The binder covered a stretch of surface on methylthioribulose-1-phosphate dehydratase from Myxococcota where helices, rich in nonpolar side chains, lay beside more polar loops. The binder itself was a 67-residue minibinder of three helices. All structures and binding effects described here were predicted by computation, and none was measured in an experiment.

Target sequence: MSIDPAPAATLSEAAREIVEVGRFLSVRNFVPATSGNFSRRLDARTAAVTRSGVDKGELVEADILVADIHAPPPKGSSAETPLHLQLYRDRPEAQAVLHTHSVVAALLSNLRLAEGELVLQDFELLKALGDTRTHEAAVSIPIFPNDQDIPRLADKVTAMLAKRTDLVAYLIAGHGLYTWGRSMAEARRHVVALEHLLTYELEKMKVRR

Starting binder sequence: SEARRRMKERLIREQMKQPNPMSLREIEILAEAFEILQGDDPDAPEKIRALAREFEAAQEERFRAQQ

Predicted starting complex, target first:
């Protein structure tokens, strides 16, 4: 069974994937207002990235920019684009990076920030995340403080990723989720699975009154 | 409600530990979202969508004020 990364993509193919994932995530309310940003690797040196300030459910192909993974992000891209580029440098196998928002993620990442991570376990949906095969497995999602100095945040993420080769996502406290995949389809599955797991974690708080 | 009040108080306590705390408005929005998510309101999806947009606006306002 192959888990190899998706093949190299042309800009046109990447742009269509990004536009489609934007529609998909918007219907699920994972990119409220103009929040969120997406990227798709084109090759070893470049990635397609979203323009800032656009409703991600209304993206068109002209909203997709080309970034050099090893250079400053292009004019017009999100201020958070360096987190995408850093991810591609730290994970050569990554073919897509998705940044999404939800009130559930914002809530839990604030409530668990002091612990530095959110540990998810005992859920069938963990099977959608990396190598998790049973509901008894646990997955750790690091939580970073919401730092407006994006390069500084990126350095902290790089340090964590170097220590933890099994990570599929991280949270920024009170802000949102970053996840990636070896294809856009895998990254999208990670978003859906994680949001369901976060919702279920929140429901456990109701029971534990 | 009591659930909203308890969540607000908990969020406030967590913010006291943070160098860049959320605004009171951000906290109130999240506490309201928590209450809605814990209940059976048939309009919950629409209300959560609206609160998510309000949260984004409140967060953006806080960051702008910090510049």
């Amino acid at each position: 069974m192959s888990i190899d990364p998706a093949p190299a993509a042309t800009l046109s193919e990447a742009a269509r994937e990004i536009v489609e994932v934007g529609r998909f995530l918007s219907v699920r309310n994972f990119v409220p207002a103009t929040s969120g940003n997406f990227s798709r690797r084109l090759d070893a040196r470049t990635a397609a990235v979203t323009r800032s300030g656009v409703d991600k459910g209304e993206l068109v192909e002209a909203d997709i920019l080309v970034a050099d993974i090893h250079a400053p992000p292009p004019k017009g891209s999100s201020a958070e684009t360096p987190l995408h580029l850093q991810l591609y440098r730290d994970r050569p196998e990554a073919q897509a990076v998705l940044h999404t928002h939800s009130v559930v993620a914002a809530l839990l990442s604030n409530l668990r920030l002091a612990e530095g991570e959110l540990v998810l376990q005992d859920f069938e949906l963990l099977k959608a995340l990396g190598d998790t095969r049973t509901h008894e497995a646990a997955v750790s999602i690091p939580i970073f403080p919401n730092d407006q100095d994006i390069p500084r945040l990126a350095d902290k993420v790089t340090a964590m990723l170097a220590k933890r080769t099994d990570l599929v996502a991280y949270l920024i406290a009170g802000h949102g989720l970053y996840t990636w995949g070896r294809s856009m389809a895998e990254a999208r599955r990670h978003v859906v699975a994680l949001e369901h797991l976060l919702t279920y974690e929140l429901e456990k708080m109701k029971v534990r009154r | 409600s009591e659930a909203r009040r308890r969540m607000k108080e908990r969020l406030i306590r967590e913010q006291m530990k943070q160098p860049n705390p959320m605004s009171l408005r951000e906290i109130e929005i999240l506490a309201e979202a928590f209450e809605i998510l814990q209940g059976d309101d048939p309009d919950a999806p629409e209300k959560i969508r609206a609160l998510a947009r309000e949260f984004e606006a409140a967060q953006e306002e806080r960051f702008r004020a910090q510049q």

In the starting model, the binder's first helix laid Met7, Arg10 and Leu11 against the target's Leu111, while its Gln15 hydrogen-bonded to the target's Asn110. From the second helix, Leu30 and Phe34 rested on a nonpolar patch that included the target's Ala106, Leu107 and Leu202. The third helix ran past the target's loops, from Asn29 and Pro32 to Asn146 and Gln148. This binder served as the initial working design, and each variant was compared with the working design of the time.

The mutation N20S, in the loop after the binder's first helix, left the modelled interface about as good as before. Asn20 had only grazed the target's Asn146 and Gln148. The smaller serine settled against these residues and Asp147, and formed hydrogen bonds with Asn146 and the backbone of Gln148. Elsewhere, the binder's Leu11 shifted from the target's Leu111 to Asn110, and its Met22 left Asn110, so lost packing may have offset the new bonds. The working design kept Asn20.

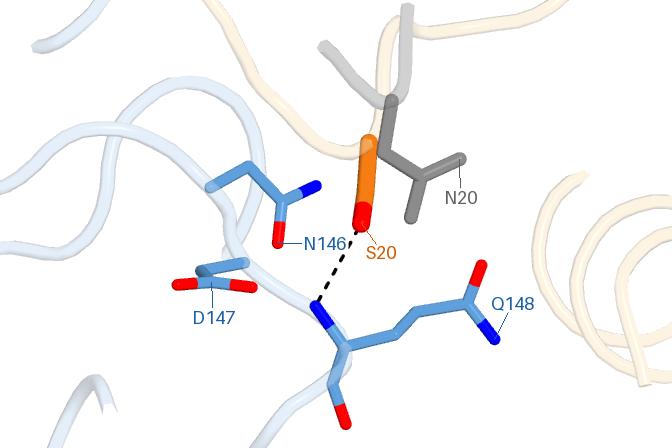
N20S beside the target's Asn146, Asp147 and Gln148, with the old binder laid onto the new pose, the old side chain in gray, the new one in orange and target residues in blue. Dashes in these pictures mark polar contacts in a single prediction; the text follows the consensus of the predictions, so the two can differ.

Combining R10S, F55M and F63L produced a large predicted loss, and the variant was discarded. The binder's Arg10 had lain on the target's Leu111, Phe55 on Ala106 and Gly174, and Phe63 on Asn146 and Gln148. The variant could not be placed reliably on the target. Trimming several large side chains at once may have removed too much packing, but no single mutation could be blamed.

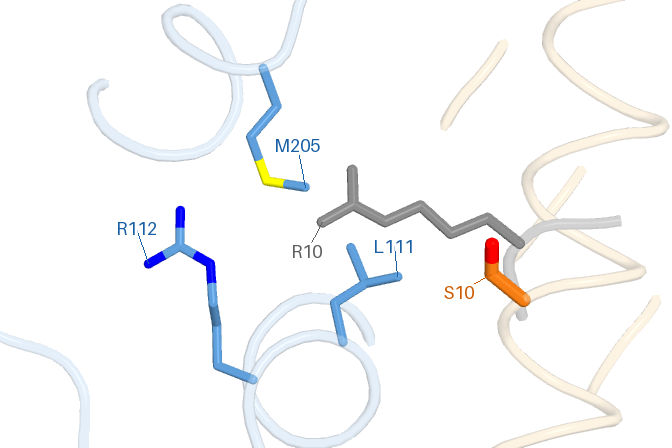
R10S with the target's Leu111, Arg112 and Met205.

With Q38S, F55A and E56N, the modelled interface deteriorated sharply, and the working design stood. The binder shifted on the target. Its Ser38 scarcely reached the target's Lys206, which glutamine had packed against and hydrogen-bonded, and Ala55 made no lasting contact where phenylalanine had covered Ala106 and Gly174. The binder's Asn56 preserved the hydrogen bond to the target's His101, so the other two truncations seemed the likelier causes.

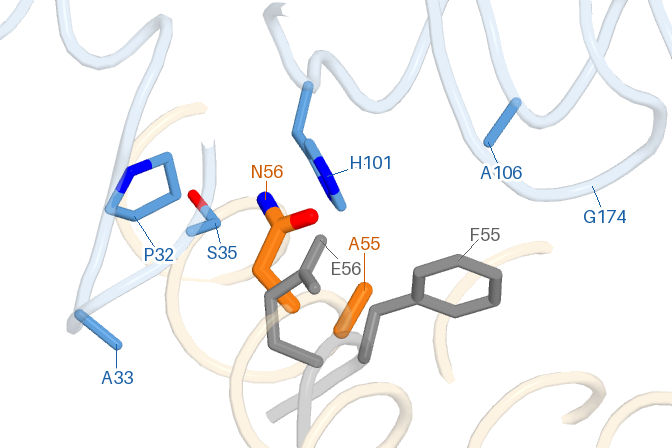
E56N and F55A with the target's Pro32, Ala33, Ser35, His101, Ala106 and Gly174.

The pair I12R and F63A gave a predicted gain and became the working design. Binder position 12, in the first helix, made no persistent target contact as either isoleucine or arginine. At position 63, alanine gave up most of the packing against the target's Asn146 and Gln148, while the binder's Gln66 gained a hydrogen bond to Gln148 and its Glu56 reached the target's Ala33. Removing a bulky ring from a polar loop may have let the third helix sit better, although an indirect contribution from Arg12 could not be excluded.

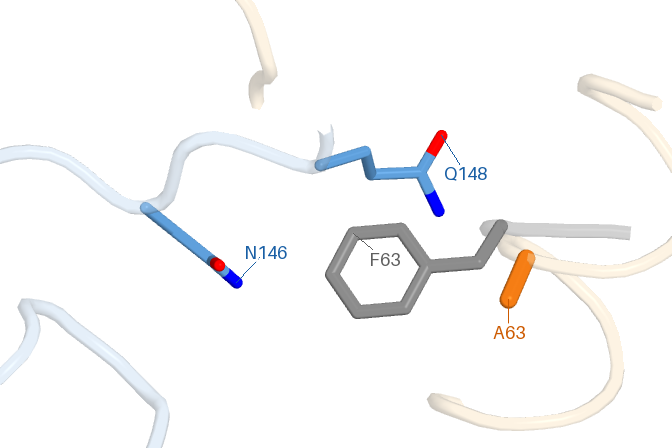
F63A with the target's Asn146 and Gln148.

A52G, in the binder's third helix, brought a predicted loss and was dropped. Alanine had packed against the target's Pro32, whereas glycine only brushed it, and the binder's Leu37 also lost contact with the target's Leu202. The methyl group probably filled a small space against the proline ring, and glycine also tends to make a helix less stable.

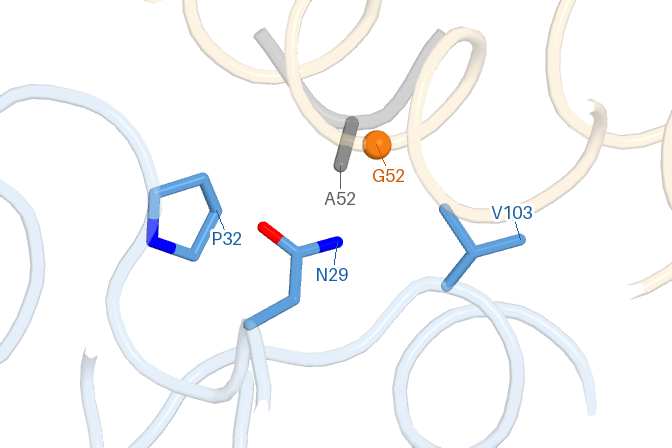
A52G with the target's Asn29, Pro32 and Val103.

When M22P, Q38E and A52L were introduced together, the predicted loss was large, and none was retained. The binder's Met22 had been only lightly engaged with the target's Asn110 and Gly174, while Gln38 had rested on Lys206 and Ala52 on Pro32. No dependable binding pose emerged. Leucine may have been too large for the space beside Pro32, but a loop stiffened by proline or the new charge at position 38 could also have been responsible.

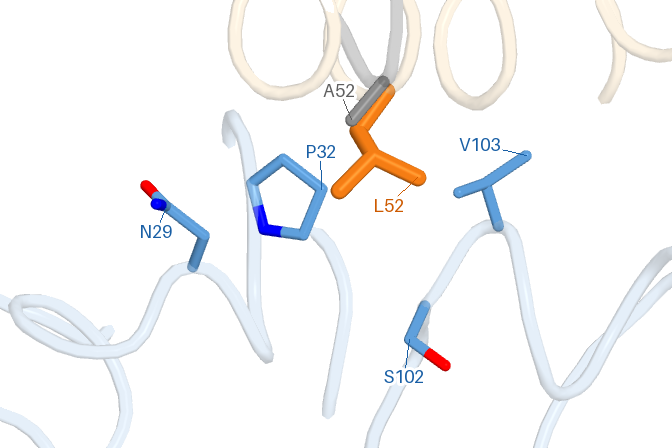
A52L with the target's Asn29, Pro32, Ser102 and Val103.

The modelled interface deteriorated with L37R and Q38A, neighbors in the second helix, so the working design was unchanged. The binder's Leu37 had packed on the target's Leu202, but arginine met Val104 instead. The binder's Ala38 still touched the target's Lys206. Replacing a leucine pairing with a charged group on a nonpolar surface was a plausible cost, though it was not separated from the shortening at position 38.

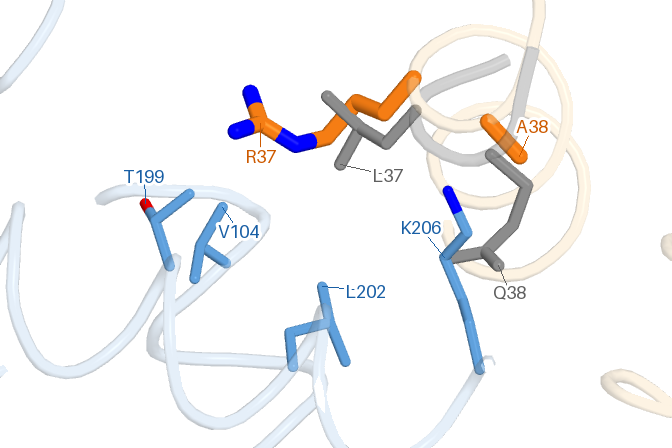
L37R and Q38A with the target's Val104, Thr199, Leu202 and Lys206.

Q15E with N20G led to a large predicted loss and was set aside. The binder's Gln15 had hydrogen-bonded to the target's Asn110, and its Asn20 had lain at the edge of the target's Asn146 and Gln148. The variant's position on the target was too uncertain for new contacts to be read. Glutamate lacks the hydrogen-bond donor of glutamine, and glycine loosens a loop, so either might have contributed.

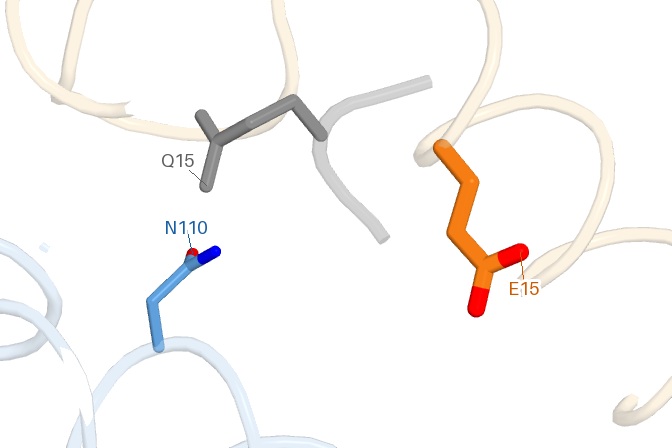
Q15E near the target's Asn110, with the variant laid onto the earlier design's pose.

With Q38M alone, the modelled interface improved, and the mutation entered the working design. Glutamine had packed only on the target's Lys206, whereas methionine also reached Leu202 and Met205. The gain came even though the binder's Leu11 lost contact with the target's Asn110. A long, flexible, nonpolar side chain evidently suited this site, where the hydrocarbon part of a lysine can extend a hydrophobic patch.

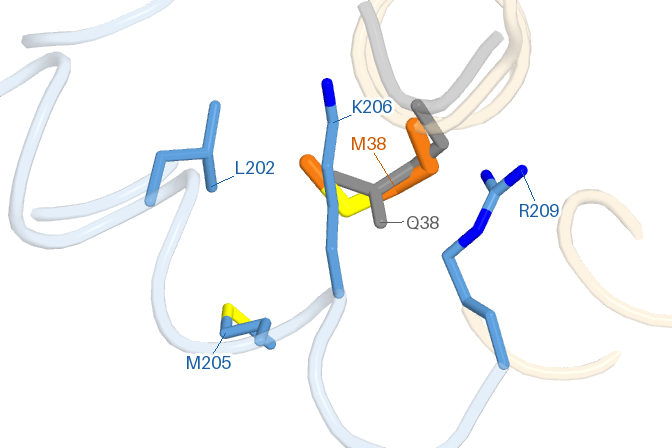
Q38M with the target's Leu202, Met205, Lys206 and Arg209.

E14N, N20S and R53E together yielded a predicted gain, and all were carried forward. The binder's Glu14 had hardly touched the target's Asn110, but asparagine formed hydrogen bonds with that residue, including its backbone. The binder's Ser20 again bonded to the target's Asn146 and Gln148, and its Gln18 gained contacts with Pro145 and the backbone of Asn146. Binder position 53 remained peripheral. Since N20S had been neutral alone in an earlier background, the benefit may have come from Asn14 or from the combination.

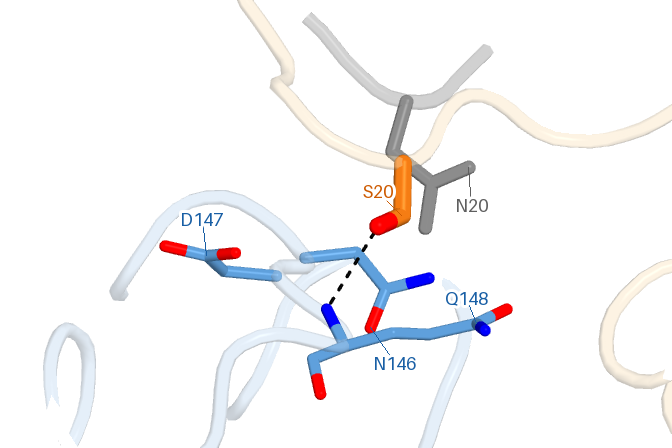
N20S with the target's Asn146, Asp147 and Gln148.

Under P19R and F34T, the modelled interface deteriorated greatly, and the pair was rejected. The binder's Pro19 had rested on the target's Asp147, and Phe34 had spanned Leu107, Leu202 and Met205. The variant found no trustworthy pose. A small polar threonine would be unlikely to cover that nonpolar patch, and removing the proline may also have unsettled the binder's loop.

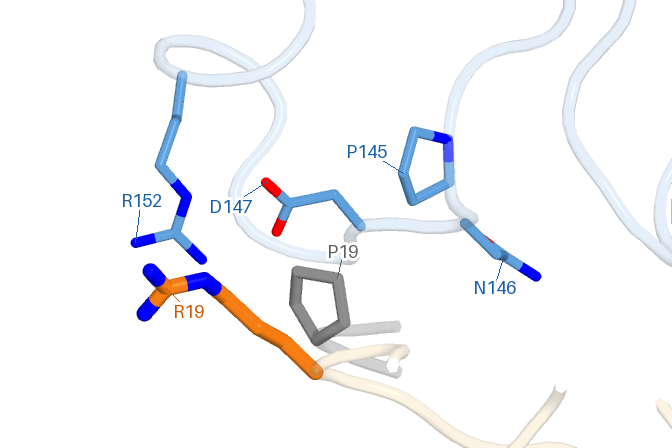
P19R with the target's Pro145, Asn146, Asp147 and Arg152.

Q18V made no appreciable difference to predicted binding and was not adopted. The binder's Gln18 had packed on the target's Leu113 and Pro145 and hydrogen-bonded to the backbone of Asn146, while valine simply packed on Pro145 and Asn146. The binder's Gln15 lost its bond to the target's Asn110, and its Met22 came to rest there. New packing apparently made up for the missing hydrogen bonds.

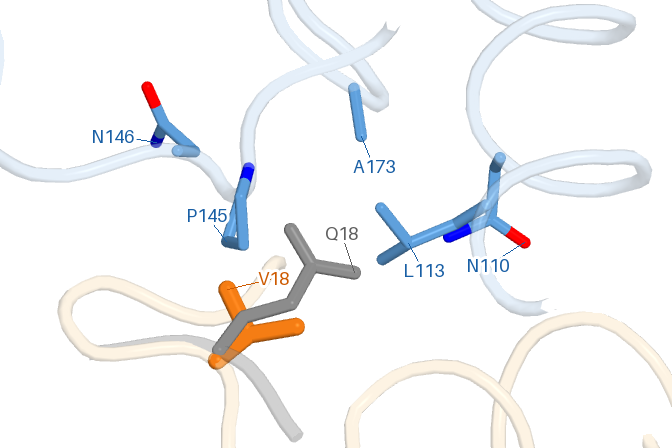
Q18V with the target's Asn110, Leu113, Pro145, Asn146 and Ala173.

A variant carrying L11V, P19R and L30I showed a large predicted loss and went no further. The binder's Val11 nearly lost touch with the target's Asn110, and Ile30 kept Leu107 but no longer met Ala106. The binder's Arg19 still lay on the target's Asp147, but it brought a positive charge close to Arg152 and Lys156, and the adjoining Ser20 lost part of its hold on the target loop. Charge repulsion would fit both variants containing P19R, although neither tested it alone.

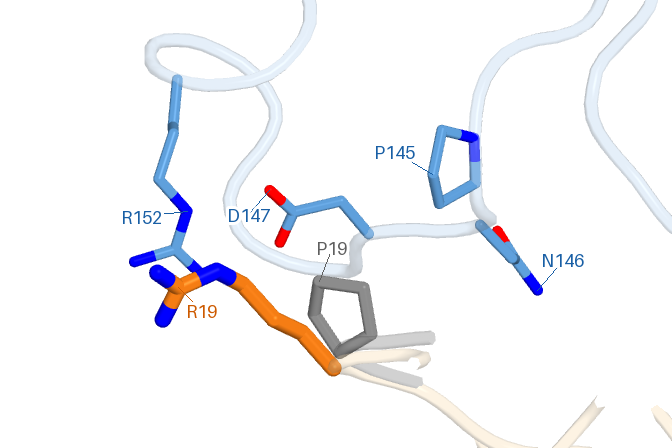
P19R with the target's Pro145, Asn146, Asp147 and Arg152.

Pairing Q18V with R49A left predicted binding essentially level, and the working design stayed as it was. Valine behaved as before. In the third helix, the binder's Arg49 had packed against and hydrogen-bonded to the target's Asn29, and alanine kept no regular contact. Because Q18V was neutral by itself, the Arg49 interaction appeared to contribute little.

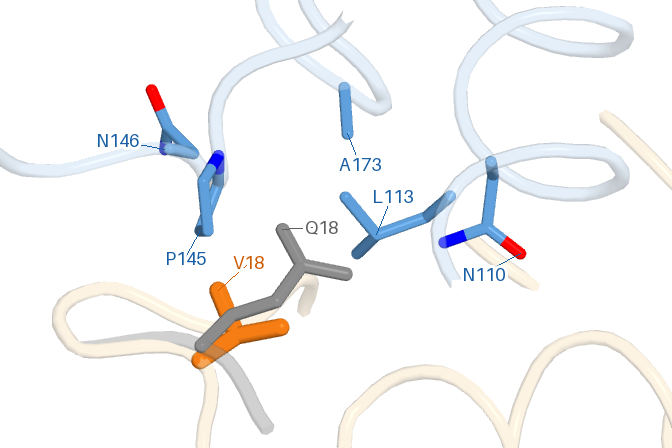
Q18V with the target's Asn110, Leu113, Pro145, Asn146 and Ala173.

A predicted loss followed S20R and R49F, which were not kept. The binder's Arg20 packed only on the target's Gln148, without serine's hydrogen bonds, and its Gln18 lost hold of the target's Pro145 and Asn146. The binder's Phe49 still packed on the target's Asn29. As position 49 had tolerated alanine, the more likely cause was an arginine too large to nestle against the target loop.

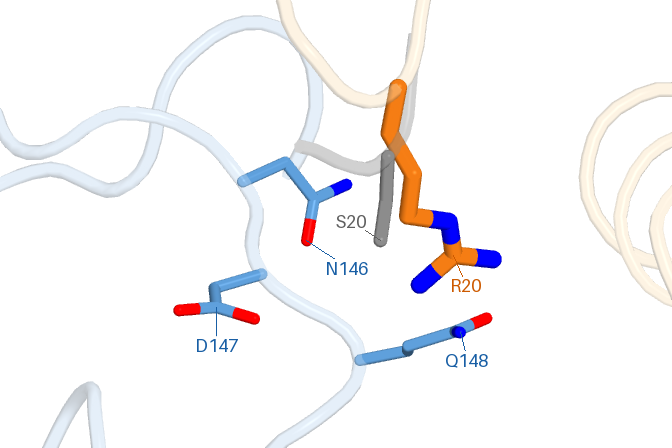
S20R with the target's Asn146, Asp147 and Gln148.

For Q18K with Q66H, the modelled interface deteriorated, and the working design was retained. The binder's Lys18 kept contact with the target's Leu113 but left Pro145 and Asn146. The binder's His66 packed on the target's Gln148, while its Ser20 and Ala63 lost some of their hydrogen bonding to that loop. Unlike valine, lysine may have failed to hold the two loops together, or histidine may have crowded Gln148.

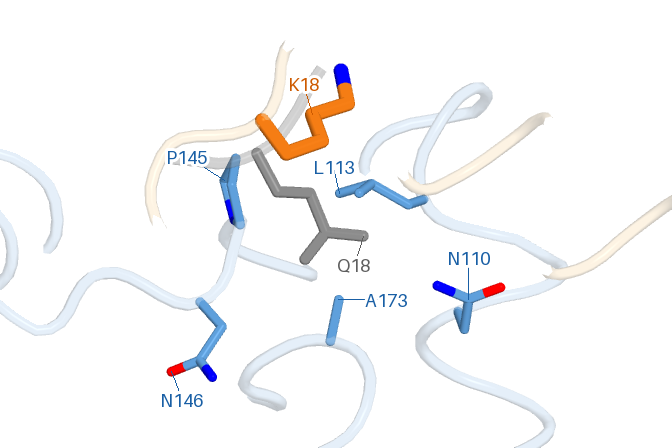
Q18K with the target's Asn110, Leu113, Pro145, Asn146 and Ala173.

The best design overall carried I12R, E14N, N20S, Q38M, R53E and F63A. It showed a large predicted gain over the starting binder, and its interface was modelled with confidence.

Final binder sequence: SEARRRMKERLRRNQMKQPSPMSLREIEILAEAFEILMGDDPDAPEKIRALAEEFEAAQEERARAQQ

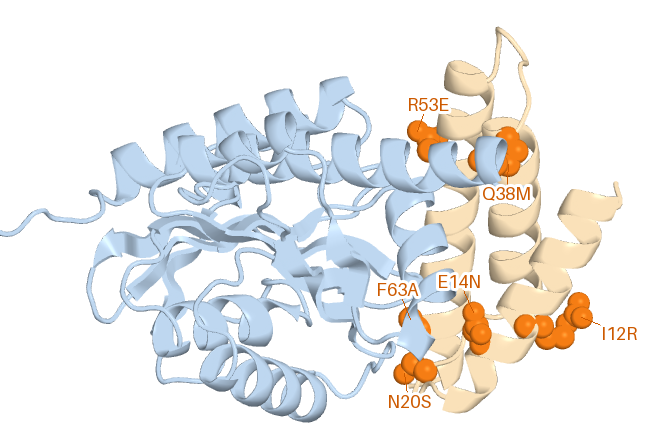
The whole final complex, with the target in pale blue, the binder in pale orange and the side chains that differ from the start as orange spheres.

The predictions favored nonpolar cover for the target's Ala106, Leu107, Leu202 and Met205, supplied by the binder's Leu30, Phe34, Leu37, Met38 and Phe55. The clearest evidence from single mutations was for methionine at binder position 38 and for alanine over glycine at position 52, against the target's Pro32. The binder's Glu56 lay nearby, bonded to the target's His101, while its Met7 and Arg10 covered the target's Leu111.

On the polar side, the favored design offered neutral amides at binder positions 14 and 15 to the target's Asn110. It met the target loop from Pro145 to Gln148 with compact residues, namely the binder's Pro19, Ser20 and Ala63. Binder position 18 accepted glutamine or valine, and Arg49 appeared dispensable. Although the evidence came mostly from combined mutations, the predictions argued against shrinking the binder's Phe34 or Phe55, putting a charge at position 37, enlarging Ala52, or placing long, positively charged side chains at positions 18 to 20.